Side-chain changes in a minibinder against PTS sugar transporter subunit IIA

The target is PTS sugar transporter subunit IIA: MKILEYLAPERVKLNLEGKTKIEIIKEVAQLFVKSGVLDSENLEEFVREINEREKLTPTGMQDGIAIPHARTPLVTKISLALGISSEGVDFESMDGEPSKLIFMIAAPEETKKEHLDLLAEISKLSYEEELVEQIENVKSAEEIFEKLKNI

The starting minibinder is: NKISEKDKEAWRKRGQKILDIYEKSHEPNPKRLFLQFLSSLQILVTAVEQDFGVDGSKLLDSVEEAMEVDDPDIFQKIANQLMDEFDEFLENN

Predicted structure:
């Protein structure tokens, strides 16, 4: 339930087209602009912040999930975007597997505890292998919300 | 709120999986790999706090202190110590 508090249908993209981590990060970050939580003039800076955070420690988790994230003054509240890449993209995950579910978090600097709580909620999805596979195969953002609501 | 013995076992296995992945990783940069392990453990402890309403702040502090260590010769020792602390955290709740 906490995951859905931060996600909106406008911040879901089912068929990511990017082939590299950098391309995927930019493609998913654009969903924040689409939904109005990030000003378009700030997109490049936000993408740089995400990429810089990835250089410190890659956020490819296990079982096909990556959680690129940054604390940033560019947003006023914690917001979540979800991109799905059926082919998977190399996010340098610890288990060496490509990432197919890309959960991106934009968080204000003063929200460290809430930010970590959201990371933990998303990471628990990796323990739900059937759910991850079901999400990879959805046909609409509404199906994403139904899958996450029922867990 | 106490953690059942069944849940303790499940979460111990998840912690052991993180350690196993760390030990088998092909990442050539030892500090980067160590930070990946520490970040994964931080998230795991937070997930346990959420599920059971328990306080993992002492262990989370230990993880943050470990992030400042730069000597790769002691990374494995620290990783083992933190996993022992994680097991104790589960056992004591």
């Amino acid at each position: 339930m906490k995951i859905l508090e931060y996600l909106a249908p406008e911040r879901v993209k089912l068929n990511l087209e990017g082939k590299t981590k950098i391309e995927i990060i930019k493609e998913v970050a654009q969903l924040f602009v689409k939904s109005g939580v990030l000003d378009s003039e700030n997109l490049e800076e936000f993408v740089r912040e995400i990429n810089e955070r990835e250089k410190l420690t890659p956020t490819g988790m296990q079982d096909g999930i990556a959680i690129p994230h940054a604390r940033t003054p560019l947003v006023t509240k914690i917001s979540l975007a979800l991109g799905i890449s059926s082919e998977g993209v190399d996010f340098e995950s610890m288990d060496g597997e490509p990432s197919k579910l890309i959960f991106m978090i934009a968080a204000p600097e003063e929200t460290k505890k809430e930010h970590l709580d959201l990371l933990a909620e998303i990471s628990k999805l990796s323990y739900e292998e059937e759910l991850v596979e079901q999400i990879e195969n959805v046909k609409s953002a509404e199906e994403i919300f139904e899958k996450l609501k029922n867990i | 709120n106490k953690i059942s013995e069944k849940d303790k076992e499940a979460w111990r296995k998840r912690g052991q999986k993180i350690l196993d992945i760390y030990e088998k990783s092909h990442e050539p940069n030892p500090k980067r790999l160590f930070l990946q392990f520490l970040s994964s453990l931080q998230i795991l402890v937070t997930a346990v706090e959420q599920d059971f309403g328990v306080d993992g702040s002492k262990l989370l502090d230990s993880v943050e202190e470990a992030m400042e260590v730069d000597d790769p010769d002691i990374f494995q020792k620290i990783a083992n110590q933190l996993m022992d602390e994680f097991d104790e955290f589960l056992e004591n709740n």

All structures and effects on binding described here are computed predictions, not measurements.

1. K17Y, in the binder's first helix, is predicted to be very damaging compared with the starting design. The lysine rests against target Q62, whereas with tyrosine the complex cannot be modelled reliably, so there are no new contacts to interpret. A rigid aromatic ring may be hard to fit beside this target loop. The starting design remains the current lead.

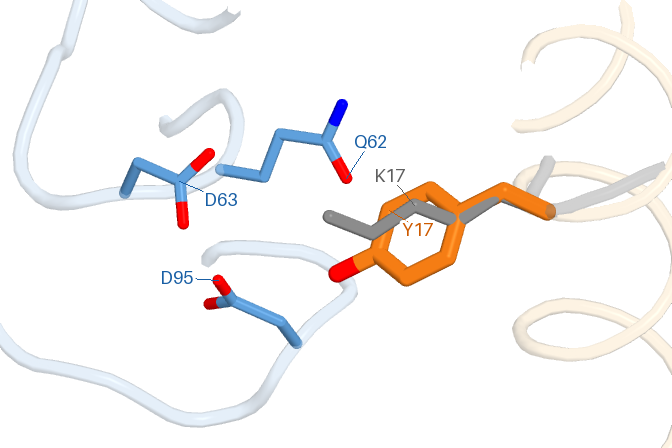
K17Y, overlaid on the earlier pose near target Q62, D63 and D95, with the old side chain in gray, the new one in orange and target residues in blue. Only one of the repeated predictions is pictured each time, with dashes for its possible hydrogen bonds; a bond that most other predictions lack is treated as absent in the text.

2. R32S, in the second helix, is predicted to be tolerated. The arginine lies against target P58 and forms a salt bridge with target E92, but it also sits near the positive charge of target K21. Serine only grazes target L56 and P58. Losing an attraction and relieving a repulsion may roughly cancel. The current lead keeps R32.

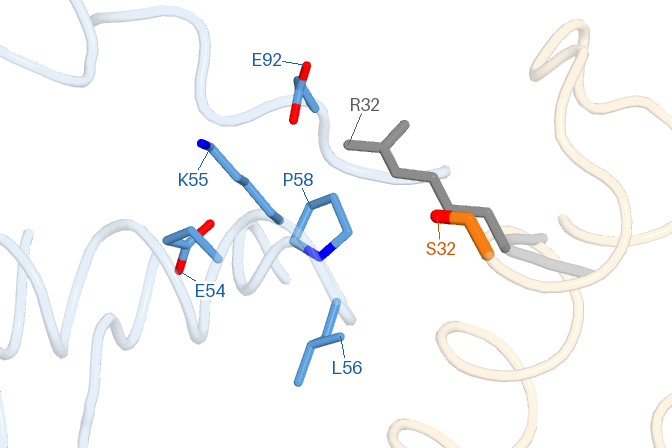
R32S with target E54, K55, L56, P58 and E92.

3. With I21N, in the first helix, predicted affinity increases greatly. Like isoleucine, asparagine sits against target M94 and D95, and in this model it adds a hydrogen bond to target Q62. Binder Y22 and L33 also settle against target M94. The new side chain may fit better between these target loops, though this comparison alone cannot separate shape from polarity. The candidate becomes the current lead.

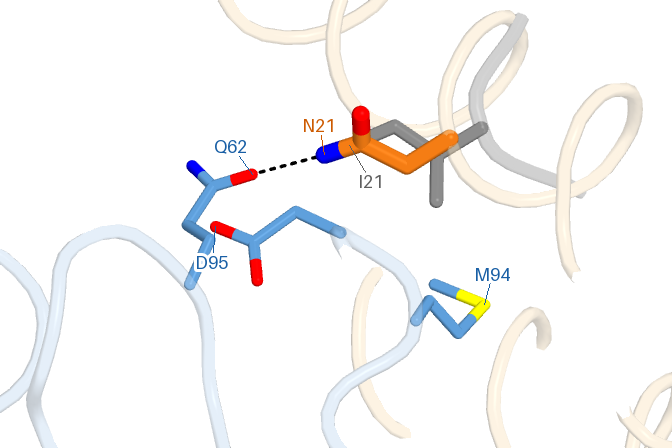
I21N with target Q62, M94 and D95.

4. S25K, in the loop after the first helix, is predicted to boost binding. Serine only brushes target M94, while lysine forms hydrogen bonds to the backbone of target E92 and S93. Its length probably brings an amino group within reach of carbonyl oxygens that are too distant for serine. Elsewhere, binder R32 gains a hydrogen bond to the backbone of target E54, and binder Y22 and L33 lose their contact with target M94. S25K joins I21N in the current lead.

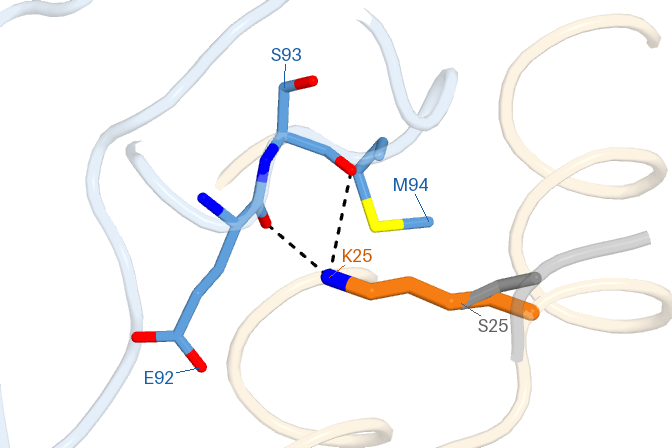
S25K with target E92, S93 and M94.

5. The candidate carrying E64R, in the third helix, is predicted to bind far worse. The glutamate makes only marginal contact with target K112 in the current lead, although they form a salt bridge in the starting design. With arginine, the binder has no dependable placement on the target. A likely reason is that reversing the charge sets a positive group beside a lysine. E64 stays.

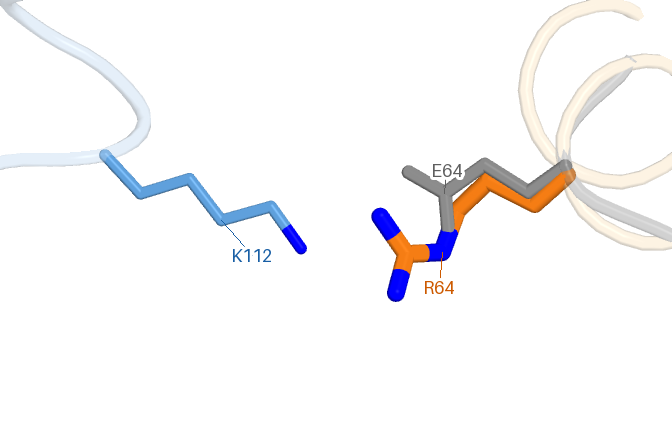
E64R, overlaid on the earlier pose near target K112.

6. R14M, in the first helix, is predicted to diminish binding sharply. Both arginine and methionine lie against target Y127, so the contacts do not explain the difference. One possibility is that arginine's flat, positively charged end interacts with the aromatic ring in a way methionine cannot reproduce. The change is dropped.

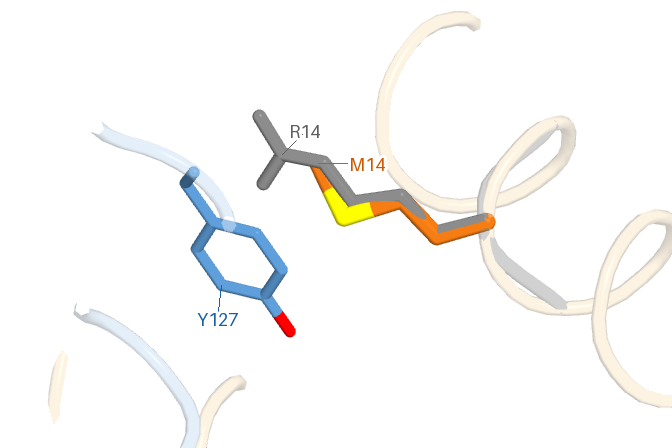
R14M with target Y127.

7. At the same position, R14D is predicted to be very damaging. Aspartate still meets target Y127, while binder R32 loses its hydrogen bond to the backbone of target E54. A short, negative side chain is plausibly a poor substitute for a long, positive one beside an electron-rich ring. The current lead is unchanged.

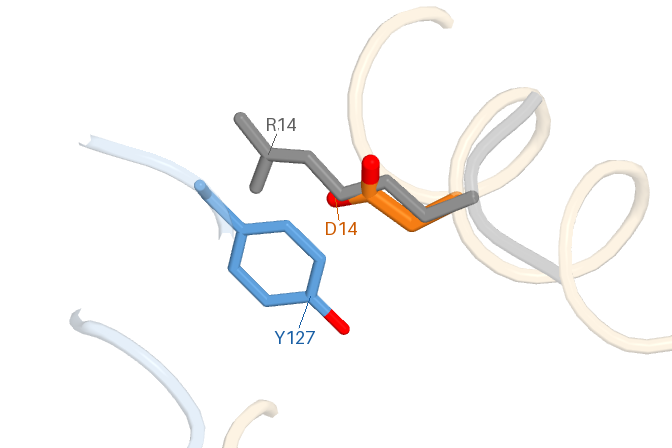
R14D with target Y127.

8. E27D, in the loop between the first two helices, leaves predicted affinity about the same. Either acid places a negative charge near target E92, so shortening the side chain leaves that mismatch in place. Binder L35 gains contact with target T57, and binder R32 is no longer close to target K21. Meanwhile, the hydrogen bonds from binder K25 and R32 to the backbone of target S93 and E54, respectively, disappear. These shifts may offset one another, and E27 is retained.

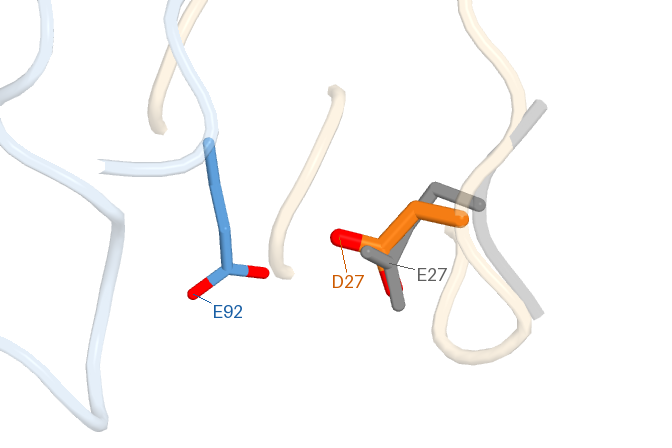
E27D with target E92.

9. With R14I, back in the first helix, predicted affinity decreases steeply. Isoleucine keeps the contact with target Y127, binder Q50 comes to rest against target K124, and binder K25 loses its bond to the backbone of target S93. Methionine, aspartate and isoleucine all touch the tyrosine and all fare poorly, which suggests that arginine's charge and shape matter beyond simple contact. R14 stays.

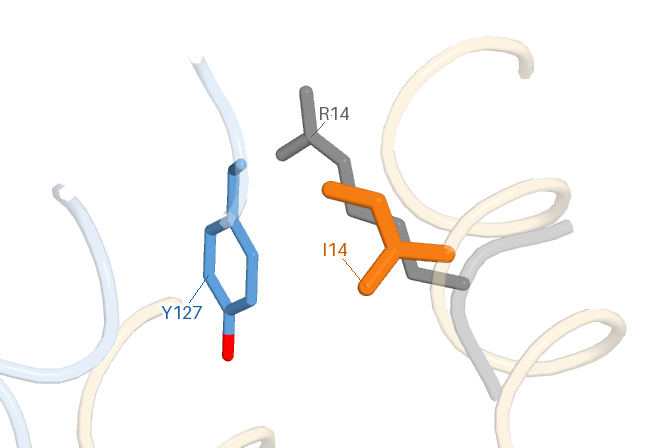
R14I with target Y127.

10. I18V, also in the first helix, is predicted to be tolerated. Isoleucine and valine each make only glancing contact with target M94. Trimming one carbon from a residue so lightly involved in the interface appears to cost little and add little. The change is not carried forward.

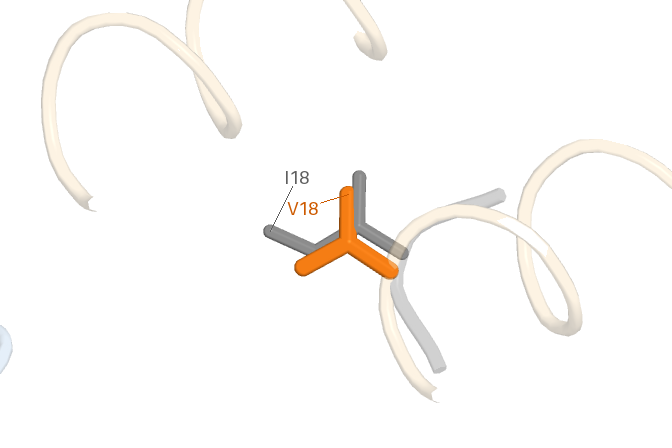
I18V, with no target residue near enough to be drawn.

11. The candidate with K17N, one residue earlier, is predicted to bind about as well as the current lead. Here the lysine only skims target Q62 and D63. Asparagine forms a hydrogen bond with target Q62, while binder K25 loses its bond to the backbone of target S93. Set beside the tyrosine result, this suggests that the position accepts a small or flexible polar side chain more readily than a bulky ring. K17 is kept.

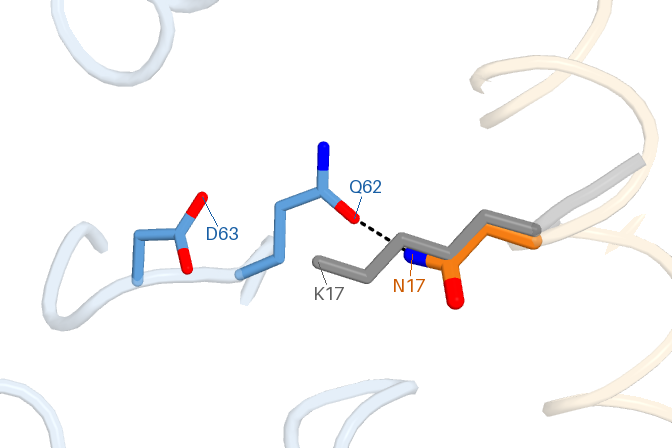
K17N with target Q62 and D63.

12. N21D, in the first helix, is predicted to diminish binding. Both side chains rest against target M94 and D95, and the bond from binder K25 to the backbone of target S93 is lost. That bond also disappears in tolerated candidates, so it is an unlikely explanation by itself. Because aspartate closely matches asparagine in shape, the more probable cause is its negative charge next to target D95. The current lead keeps N21.

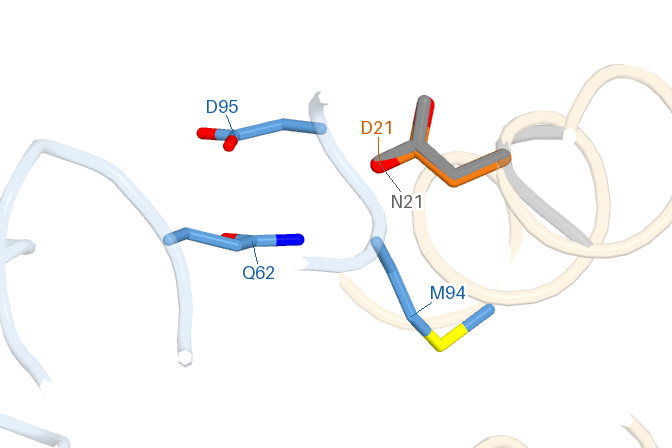
N21D with target Q62, M94 and D95.

13. The candidate carrying W11M, earlier in the first helix, is predicted to bind much worse. Tryptophan lies against target Y127, whereas methionine finds no consistent partner on the target. A new contact between binder Q50 and target K124 evidently does not compensate. The broad indole ring probably offers the tyrosine a surface that a slender chain cannot. W11 stays.

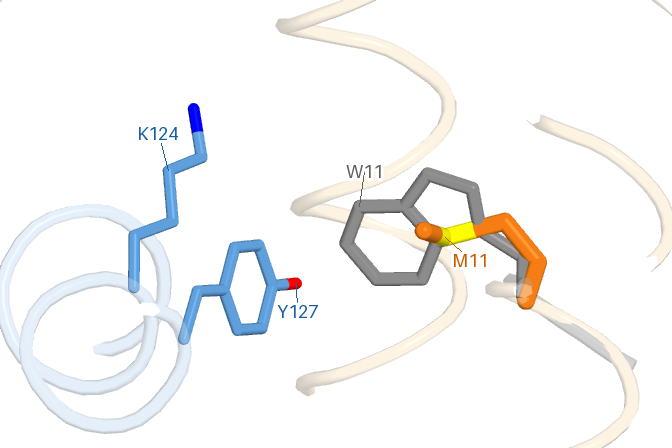
W11M with target K124 and Y127.

14. S39L, in the second helix, is predicted to be advantageous. Serine scarcely reaches target R53 and T57, while leucine sits against T57. Binder L35 also gains contact with that threonine, and binder R32 with target K55. The larger, nonpolar side chain seems to fill space that serine leaves open along this target loop. S39L joins I21N and S25K in the current lead.

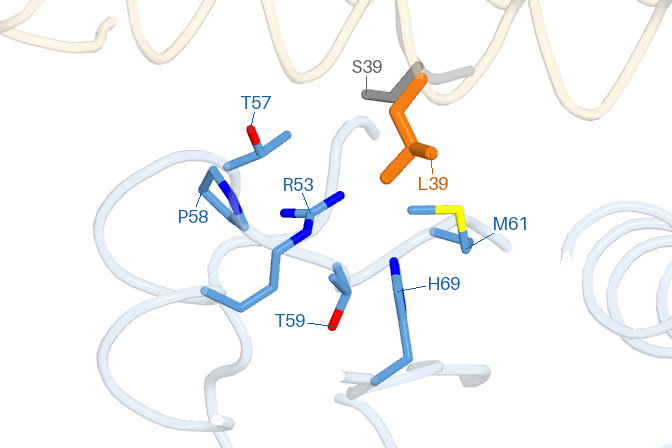
S39L with target R53, T57, P58, T59, M61 and H69.

15. With I43Q, one turn further along the second helix, predicted affinity decreases. Isoleucine nestles against target L119 and A120, while glutamine contacts target M61 and S123 instead. Binder L39 loses its contact with target T57, and binder Q42 with target L116, although binder R32 and Q36 gain backbone hydrogen bonds with target T57. A polar amide probably suits this nonpolar patch of target helix less well and unsettles the packing nearby. I43 is retained.

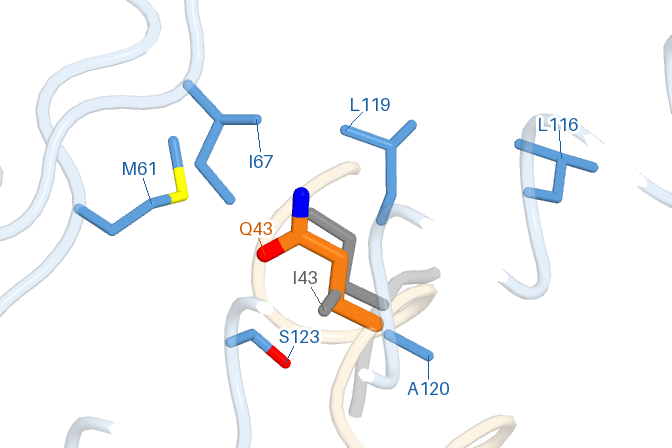
I43Q with target M61, I67, L116, L119, A120 and S123.

16. L33F, near the start of the second helix, is predicted to be neutral for binding. Leucine has no lasting contact with the target, while phenylalanine reaches target M94. That methionine already contacts binder N21 and Q36, so covering it further may add little. The current lead keeps L33.

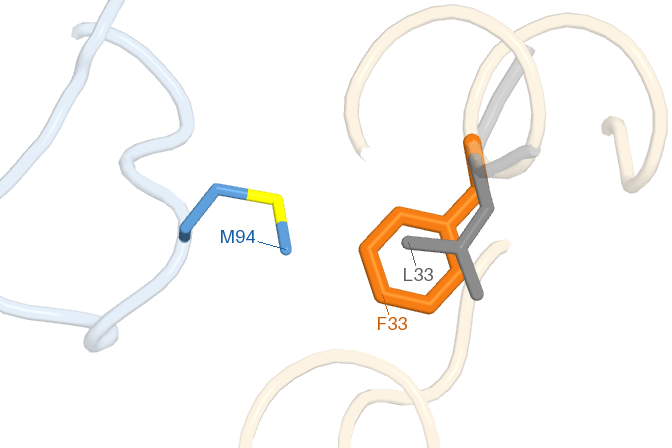
L33F with target M94.

17. N21L, in the first helix, is predicted to be tolerated. Leucine keeps the contacts with target M94 and D95 and adds one with target Q62, while binder K17 loses its salt bridge to target D63. Leucine's side chain cannot form hydrogen bonds, and asparagine's bond to target Q62 is already absent from the current lead. The earlier gain at this position may therefore owe more to removing isoleucine, which branches right next to the backbone, than to adding polarity. N21 stays.

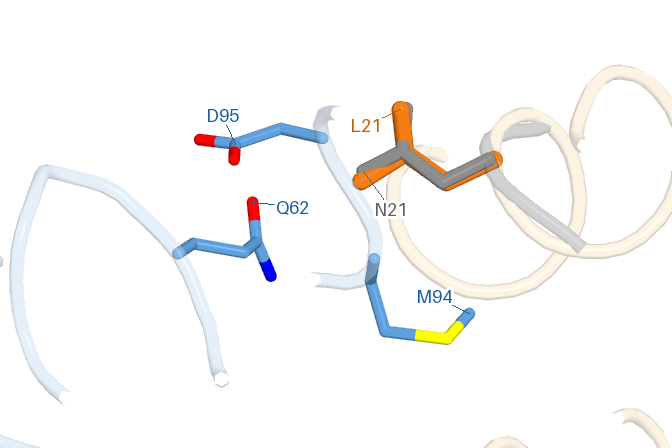
N21L with target Q62, M94 and D95.

The best design of the series carries I21N, S25K and S39L. Its interface is modelled with confidence, and it is predicted to bind far better than the starting design.

Its sequence is: NKISEKDKEAWRKRGQKILDNYEKKHEPNPKRLFLQFLLSLQILVTAVEQDFGVDGSKLLDSVEEAMEVDDPDIFQKIANQLMDEFDEFLENN

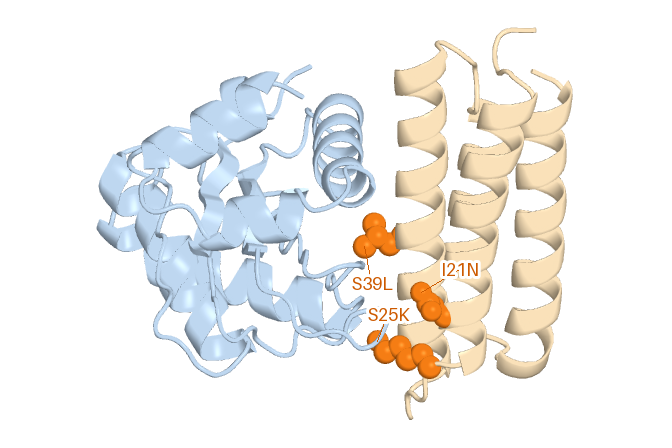
The whole final complex, with the target in pale blue, the binder in pale orange and the side chains changed by I21N, S25K and S39L as orange spheres.

Against this target, the predictions favor a binder that meets target Y127 with a large aromatic side chain at position 11 and arginine at position 14. In the second helix, they favor nonpolar side chains, with leucine at 39 against target T57 and isoleucine at 43 against target L119 and A120. Binder position 21 does best with uncharged asparagine or leucine, position 25 with a lysine that reaches the backbone around target E92, and position 64 with an acid near target K112. The final model also has hydrogen bonds from binder Q36 and Q50, and salt bridges from binder E49 and D51 to target K113 and K124, respectively, but no candidate tests their importance.

Binder positions 18, 27, 32 and 33 each tolerate the one alternative tried, and position 17 accepts lysine or asparagine. The predictions favor avoiding a bulky ring at 17, isoleucine or a negative charge at 21, a polar side chain at 43, a positive charge at 64, and the loss of either W11 or R14.